User: The site on this Geobacter sensor histidine kinase is a long, mostly helical stretch of nonpolar side chains interspersed with charges. How can a 77-residue minibinder cover the one while accommodating the other?

Target: MTTTDPEEARLTAERDAAVADLAAFSSAISHDLRGPLRTISVAVQILASEHAAGFDDEARTLLSIVENNAGRMGGLIDDIVAFSRVSRQRLQKLRIDMNEMAEAVIAGITSPTEGRRVSFAVDPLPPAAGDPELVRQLLAQLISNAVKFTRPRDEAVIQVGVHGDGTYFVRDNGVGFDMAHTGQLFGLFHRLHHKDEFEGNGVGLALVKRIAEKHGGRVWAEGVPGEGATFYFTL

Starting binder: MSDDELVEREYEEKLRRIEEQREEQLARAGDDPDLREDVDAIYSMMTMFVDDFFDLQRRLLAIRRRRRRRRRRRRRR

Computed backbone of the complex, before any changes:
């Protein structure tokens, strides 16, 4: 008679299969949706670059509506893929050069900073043990949020740093938030601000939380309305 | 069937298929709270995508109707 727990083995196999099925379905749907969205995005770019000078206000409004909706839908697809990958992926913890990674994420942020004064400061960061792709996504979400929430500022100041206990953080001088809402901050579809003021689907901080927890870490935040916010994470 | 009715029928059909698949995935997830949360997140995002897509379709139809009315009024001159 085996001493192995066959019920535990069966439940593990069923969970692994369910995770794999969700990931396969999510990937297939995301792939099927990207084509039509790319076609829409290309058409919008052609209209904006080659014809917009002749557009009346109605046509410019329509172009903006299509552009914004295509962007939102593309972001939703990216979020579906990210959640599916976090759920299914076994971590490949490697040594991560956190300074190099933070600088690379910052270098990839160009469009939201055009025409703005945005200062990034990356303090010396210790290396981390983590899944490089997931940690990159975590940093991208936090830094992108900092760029978004500082848009009303004449000069945005964004800092990536670490405390002496090894806690990483992303700090901004943006609009901040009321600490009474911190308990729901990282929930799915929770938004700190009115959606009309800032773009986004309310998914990014839930993804950050999921990535940190998958690494055995945690995430939290501090904010003061009108003064800015600091988002902390451990891996 | 009018263009408006076709769009609403297609919208309702897509939402129904998403809900059917969500229920199937929740059944496979069983009592695993993390997997159930991930299923709910993914299918909620799919619903948001369908909502946005059909909102755009409705706006485009309204514009086509307004342009057709303008052409008819100009033709009468």
């Amino acid at each position: 008679m085996t001493t192995t727990d066959p019920e535990e083995a069966r439940l593990t196999a069923e969970r692994d299969a369910a995770v794999a099925d969700l990931a396969a379905f999510s990937s297939a749907i995301s792939h099927d949706l990207r084509g039509p969205l790319r076609t829409i995005s290309v058409a919008v770019q052609i209209l904006a670059s080659e014809h917009a000078a002749g557009f009346d206000d109605e046509a410019r409004t329509l172009l903006s509506i299509v552009e914004n909706n295509a962007g939102r839908m593309g972001g939703l697809i990216d979020d579906i893929v990210a959640f599916s990958r976090v759920s299914r992926q076994r971590l490949q913890k490697l040594r991560i050069d956190m300074n190099e990674m933070a600088e690379a994420v910052i270098a990839g942020i160009t469009s939201p900073t055009e025409g703005r004064r945005v200062s990034f400061a990356v303090d010396p960061l210790p290396p981390a043990a983590g899944d490089p792709e997931l940690v990159r996504q975590l940093l991208a979400q936090l830094i992108s949020n900092a760029v978004k929430f500082t848009r009303p500022r004449d000069e945005a100041v964004i800092q990536v740093g670490v405390h002496g206990d090894g806690t990483y953080f992303v700090r901004d001088n943006g609009v901040g938030f009321d600490m009474a809402h911190t308990g729901q901050l990282f929930g799915l579809f929770h938004r700190l601000h009115h959606k009309d003021e800032f773009e986004g689907n309310g998914v990014g901080l839930a993804l950050v939380k999921r990535i940190a927890e998958k690494h055995g870490g945690r995430v939290w935040a501090e904010g003061v309305p009108g003064e800015g916010a600091t988002f902390y994470f451990t891996l | 069937m009018s263009d408006d009715e076709l769009v609403e029928r297609e919208y309702e059909e897509k939402l129904r298929r998403i809900e059917e698949q969500r229920e199937e995935q929740l059944a496979r997830a069983g009592d695993d709270p993390d997997l159930r949360e991930d299923v709910d997140a993914i299918y909620s995002m799919m619903t948001m995508f369908v909502d946005d897509f059909f909102d755009l379709q409705r706006r485009l139809l309204a514009i086509r109707r307004r342009r057709r009315r303008r052409r008819r009024r100009r033709r009468r001159r």

What does the first step, Q25H/M46F, do?

Expert: Nothing here is measured: all structures and effects on binding are computed predictions. Q25H/M46F is predicted to improve binding, and the result becomes the working design. On the binder's second helix, its main contact surface, Met46 touches target Phe25, while Phe46 also reaches Ile29. On the first helix, Gln25 rests against target Leu22, whereas His25 meets target Phe25. Rings plausibly suit this nonpolar patch, though neither mutation is tested alone.

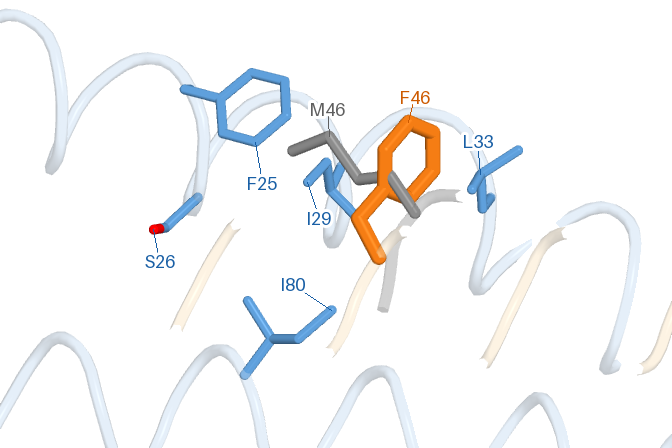
M46F near target Phe25 and Ile29, with the old side chain gray, the new one orange and target residues blue. In every panel, a dashed line is a polar contact in that particular model; some don't hold up in repeat predictions, and the text doesn't count them.

User: What about D34E/A41I/V63 in place of Ile63, that is, D34E/A41I/I63V?

Expert: Predicted binding is stronger, and all three carry forward. Binder Asp34 only grazes target Arg210, but the longer Glu34 forms a salt bridge with it. Ile41 keeps alanine's contact with target Phe83 and adds Leu188. Val63 stays on target Leu62 while giving up Glu58. Extra reach at binder positions 34 and 41 may explain the gain.

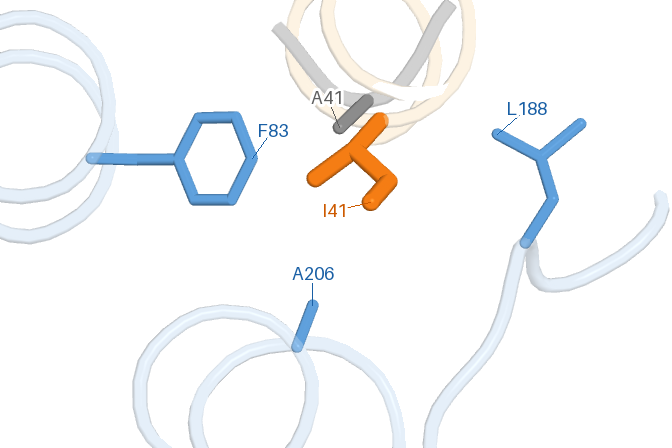
A41I beside target Phe83, Leu188 and Ala206.

User: And E34N/R67H?

Expert: The pair is predicted to be neutral, so the working design stands. At opposite ends of the second helix, the binder loses salt bridges to target Arg210 and Glu58, and neither replacement makes a lasting contact. Those bridges may be worth little because water competes for the charges.

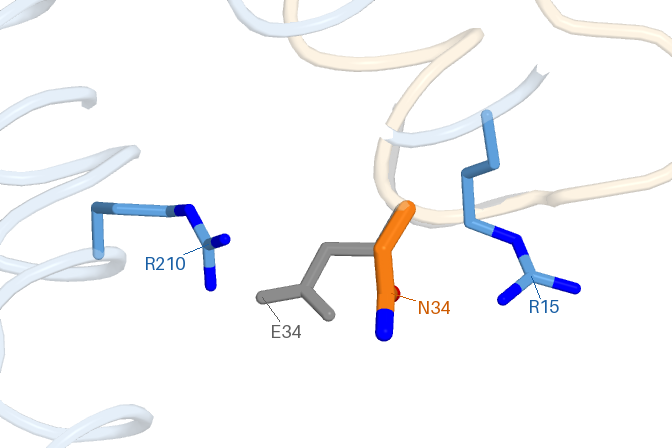
E34N with target Arg15 and Arg210.

User: How does M45H/D52V fare?

Expert: It brings a predicted gain, and both mutations stay. Binder His45 retains methionine's contacts with target Asp79, Ile80 and Val203, but not Phe83. Val52 gives up aspartate's salt bridge to target Arg72 and instead lies against Asn69, Arg72 and Met73. Nonpolar coverage may serve better there than a charge pair, although the two effects are not separated.

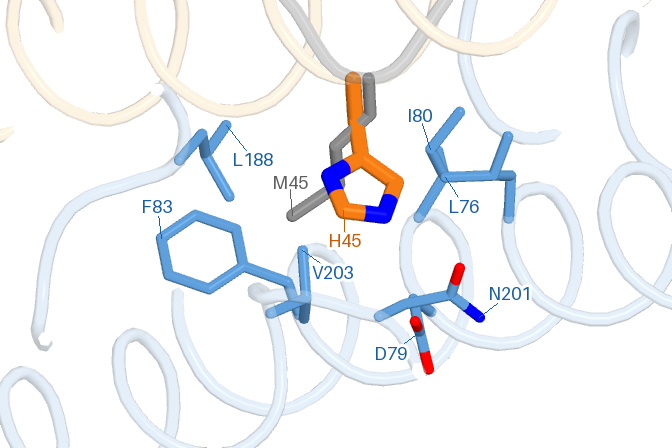
M45H among target Asp79, Ile80, Phe83 and Val203.

User: What happens with Y43R/V63K?

Expert: Predicted binding is weaker, and the pair is dropped. Binder Tyr43 leans on target Phe25, whereas Arg43 finds no stable partner. Lys63 still touches target Leu62, as valine does. Both mutations put charge near nonpolar surface, a likely cost.

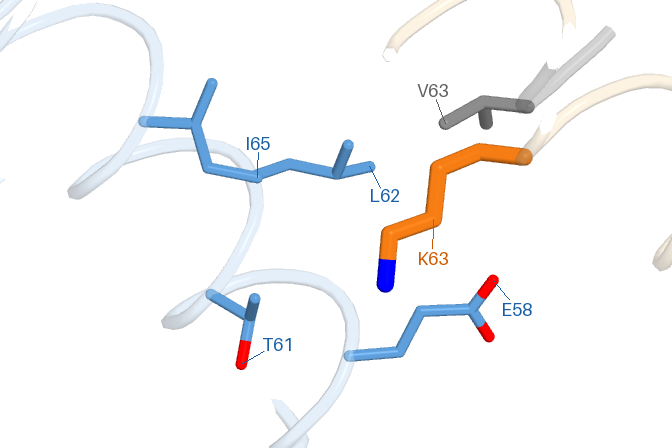
V63K near target Glu58, Leu62 and Ile65.

User: What does L35F/F49Y do?

Expert: It is predicted to impair binding and is not kept. Binder Phe35 extends leucine's contact with target Val19 to Ala18 and Leu22. Binder Phe49 sits among target Leu33, Leu37, Met73, Leu76 and Ile77, and tyrosine loses Leu37 and Leu76. A hydroxyl may be unwelcome in that oily pocket, but the bulk at binder position 35 could also contribute.

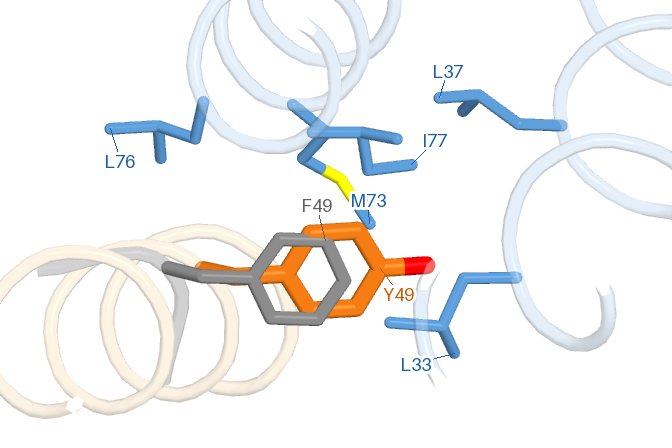
F49Y amid target Leu33, Leu37, Met73, Leu76 and Ile77.

User: And I41Y/F49I?

Expert: This step is a predicted loss, leaving the working design as it is. Binder Tyr41 keeps target Phe83 and Leu188, adding Ala206 and a hydrogen bond to the Asp79 backbone. Ile49, however, loses target Leu37 and Ile77. The shorter side chain probably underfills the pocket, or the tyrosine may displace its neighbors.

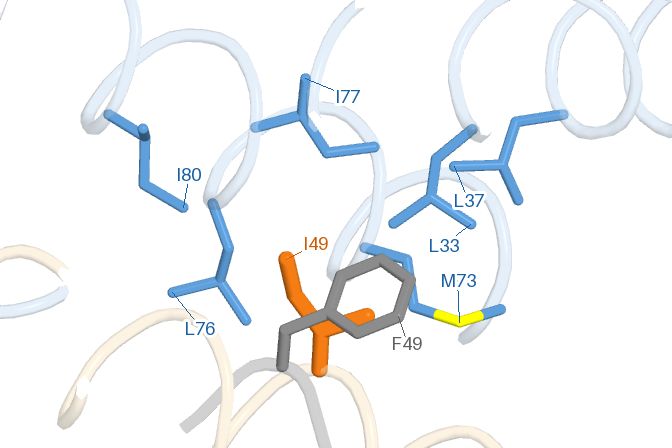
F49I with target Leu33, Leu37, Met73 and Ile77.

User: How about R28Y/I42F/H45R?

Expert: Predicted binding is greatly reduced, so none is retained. Binder Tyr28 touches target Ala18 but forfeits arginine's salt bridge to Asp21. Phe42 keeps target Phe25 while trading Leu22, Phe83 and Ser84 for Ser26 and Ile80. Arg45 pairs with target Asp79, yet brings its charge beside Ile80 and Val203. Crowding, charge burial and the lost bridge are all possible causes.

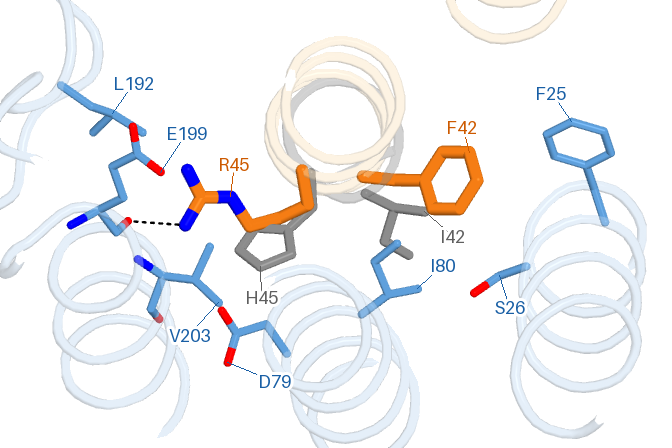
H45R and I42F near target Phe25, Ser26, Asp79, Ile80 and Val203.

User: What comes of E8R/Y43L/L56M/R59Q?

Expert: Together they are predicted to be beneficial, and all four join the working design. Binder Met56 keeps leucine's contact with target Asn69 and adds Met73. Leu43 and Gln59 preserve contacts with target Phe25 and Ile65, respectively, while position 8 remains off the interface. Binder Phe46 also gains target Ser26 and Ile80. A closer overall fit seems plausible, with no single mutation identifiable as its source.

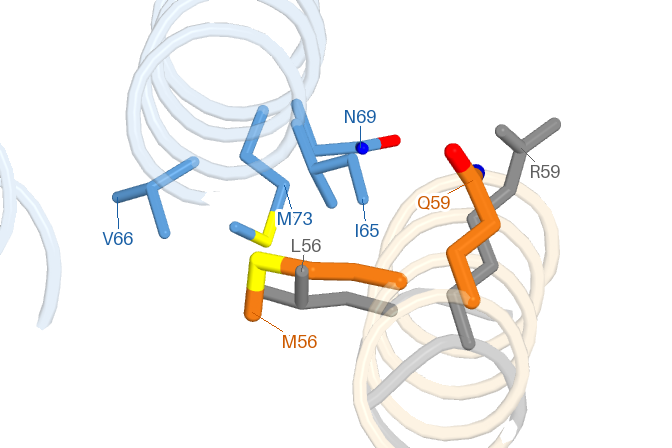
L56M and R59Q beside target Ile65, Asn69 and Met73.

User: And E12R/H45M?

Expert: Predicted binding is essentially unchanged, and neither is adopted. Binder position 12 makes no lasting contact either way. Met45 shares histidine's contacts with target Ile80 and Val203, exchanging Leu76 for Phe83. Either residue appears acceptable, which hints that D52V matters more in the earlier pairing.

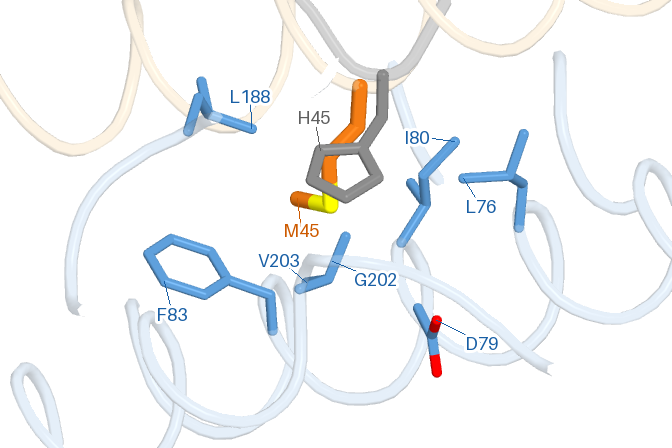
H45M among target Leu76, Ile80, Phe83 and Val203.

User: What about L35G/L60E?

Expert: There is a large predicted loss, and both are discarded. Binder Leu35 covers target Ala18 and Val19, and Leu60 covers target Ile65; their replacements hold none of these. Nonpolar contact thus disappears at two distant spots, and glycine may also loosen the start of the second helix.

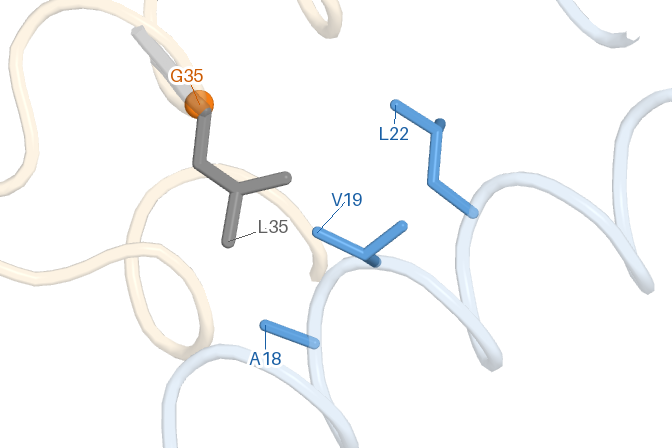
L35G opposite target Ala18, Val19 and Leu22.

User: How does E12R/Q21H/V50A turn out?

Expert: It is predicted to be neutral and is set aside. Binder His21 touches target Phe25 just as glutamine does, and binder positions 12 and 50 have no persistent target partner before or after.

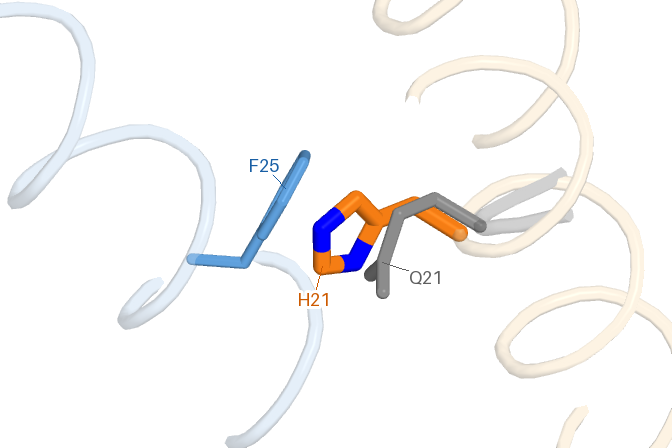
Q21H beside target Phe25.

User: And V52I/F53A?

Expert: The pair is predicted to be deleterious, so it is left out. Binder Ile52 adds target Leu76 to valine's contacts. But Ala53 scarcely reaches target Met73, which Phe53 covers, and binder Met56 loses that methionine too. Uncovering it may outweigh the added contact.

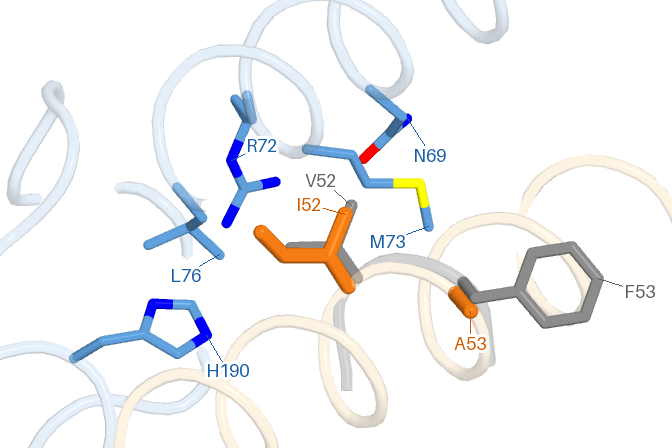
V52I and F53A near target Asn69, Arg72, Met73 and Leu76.

User: What does L35V/E37A do?

Expert: Predicted binding stays about the same, as the working design itself remains unaltered. Binder Val35 holds target Val19 and swaps Ala18 for Arg15, so a smaller nonpolar residue seems adequate. Ala37 loses glutamate's salt bridges to target Lys209 and Arg210, but also escapes the like charge of Glu213. A new bridge from binder Glu34 to target Arg15 may help compensate.

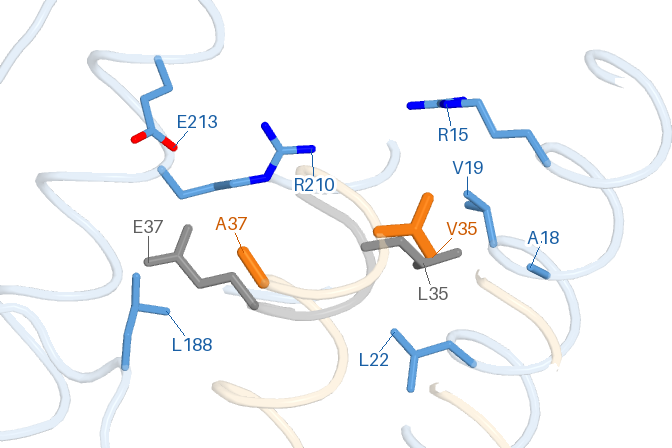
L35V and E37A with target Arg15, Val19, Arg210 and Glu213.

User: How about E37W/D38T/I41W/F49L?

Expert: Predicted binding is far weaker, and none carries forward. Binder Trp37 and Thr38 find nonpolar contacts, including target Phe83, but surrender the acids' bridges to Lys209 and Arg210. Trp41 adds target Asp79 and Leu188. Leu49 keeps target Met73 and gains Leu76 while losing Leu33, Leu37 and Ile77. Two bulky rings, lost charge pairs and an underfilled pocket could each contribute.

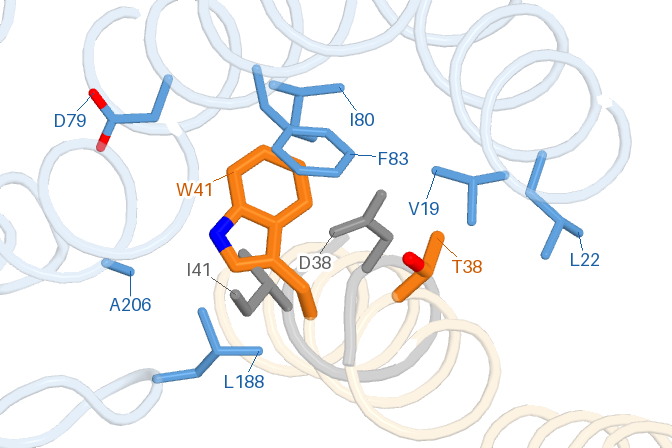
I41W and D38T near target Val19, Leu22, Asp79, Phe83 and Leu188.

User: Which design is best overall?

Expert: It is the working design reached with E8R/Y43L/L56M/R59Q, which also carries Q25H/M46F, D34E/A41I/I63V and M45H/D52V. Its predicted binding is far stronger than the starting binder's, and its interface is modelled with confidence.

Final binder: MSDDELVRREYEEKLRRIEEQREEHLARAGDDPELREDVDIILSHFTMFVDVFFDMQRQLLAVRRRRRRRRRRRRRR

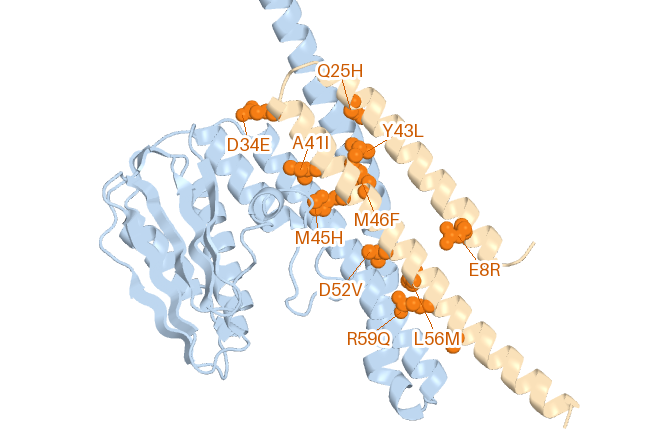
The final complex, with the target pale blue, the binder pale orange and side chains that differ from the start as orange spheres.

User: So what does this target want from a binder?

Expert: The predictions favor a long helix with a continuous, mostly nonpolar face, though grouped mutations make each position's preference an inference. At its center, they favor binder Phe46 against target Phe25 and Ile29, and binder Phe49 in the pocket of target Leu33, Leu37, Met73 and Ile77. Binder Val52, Phe53 and Met56 surround target Met73. Medium-sized aliphatic residues suit binder positions 35, 41, 42, 43, 60 and 63, and histidine or methionine suits 45.

Around that face, binder acids meet target Lys209 and Arg210, and binder arginines meet target Asp21 and Glu58, although some of these bridges appear dispensable. The predictions disfavor combinations that replace Phe49, strip the side chain at binder position 35 or 53, put charge at 43, 45, 60 or 63, or introduce large rings at 35, 37, 41 or 42.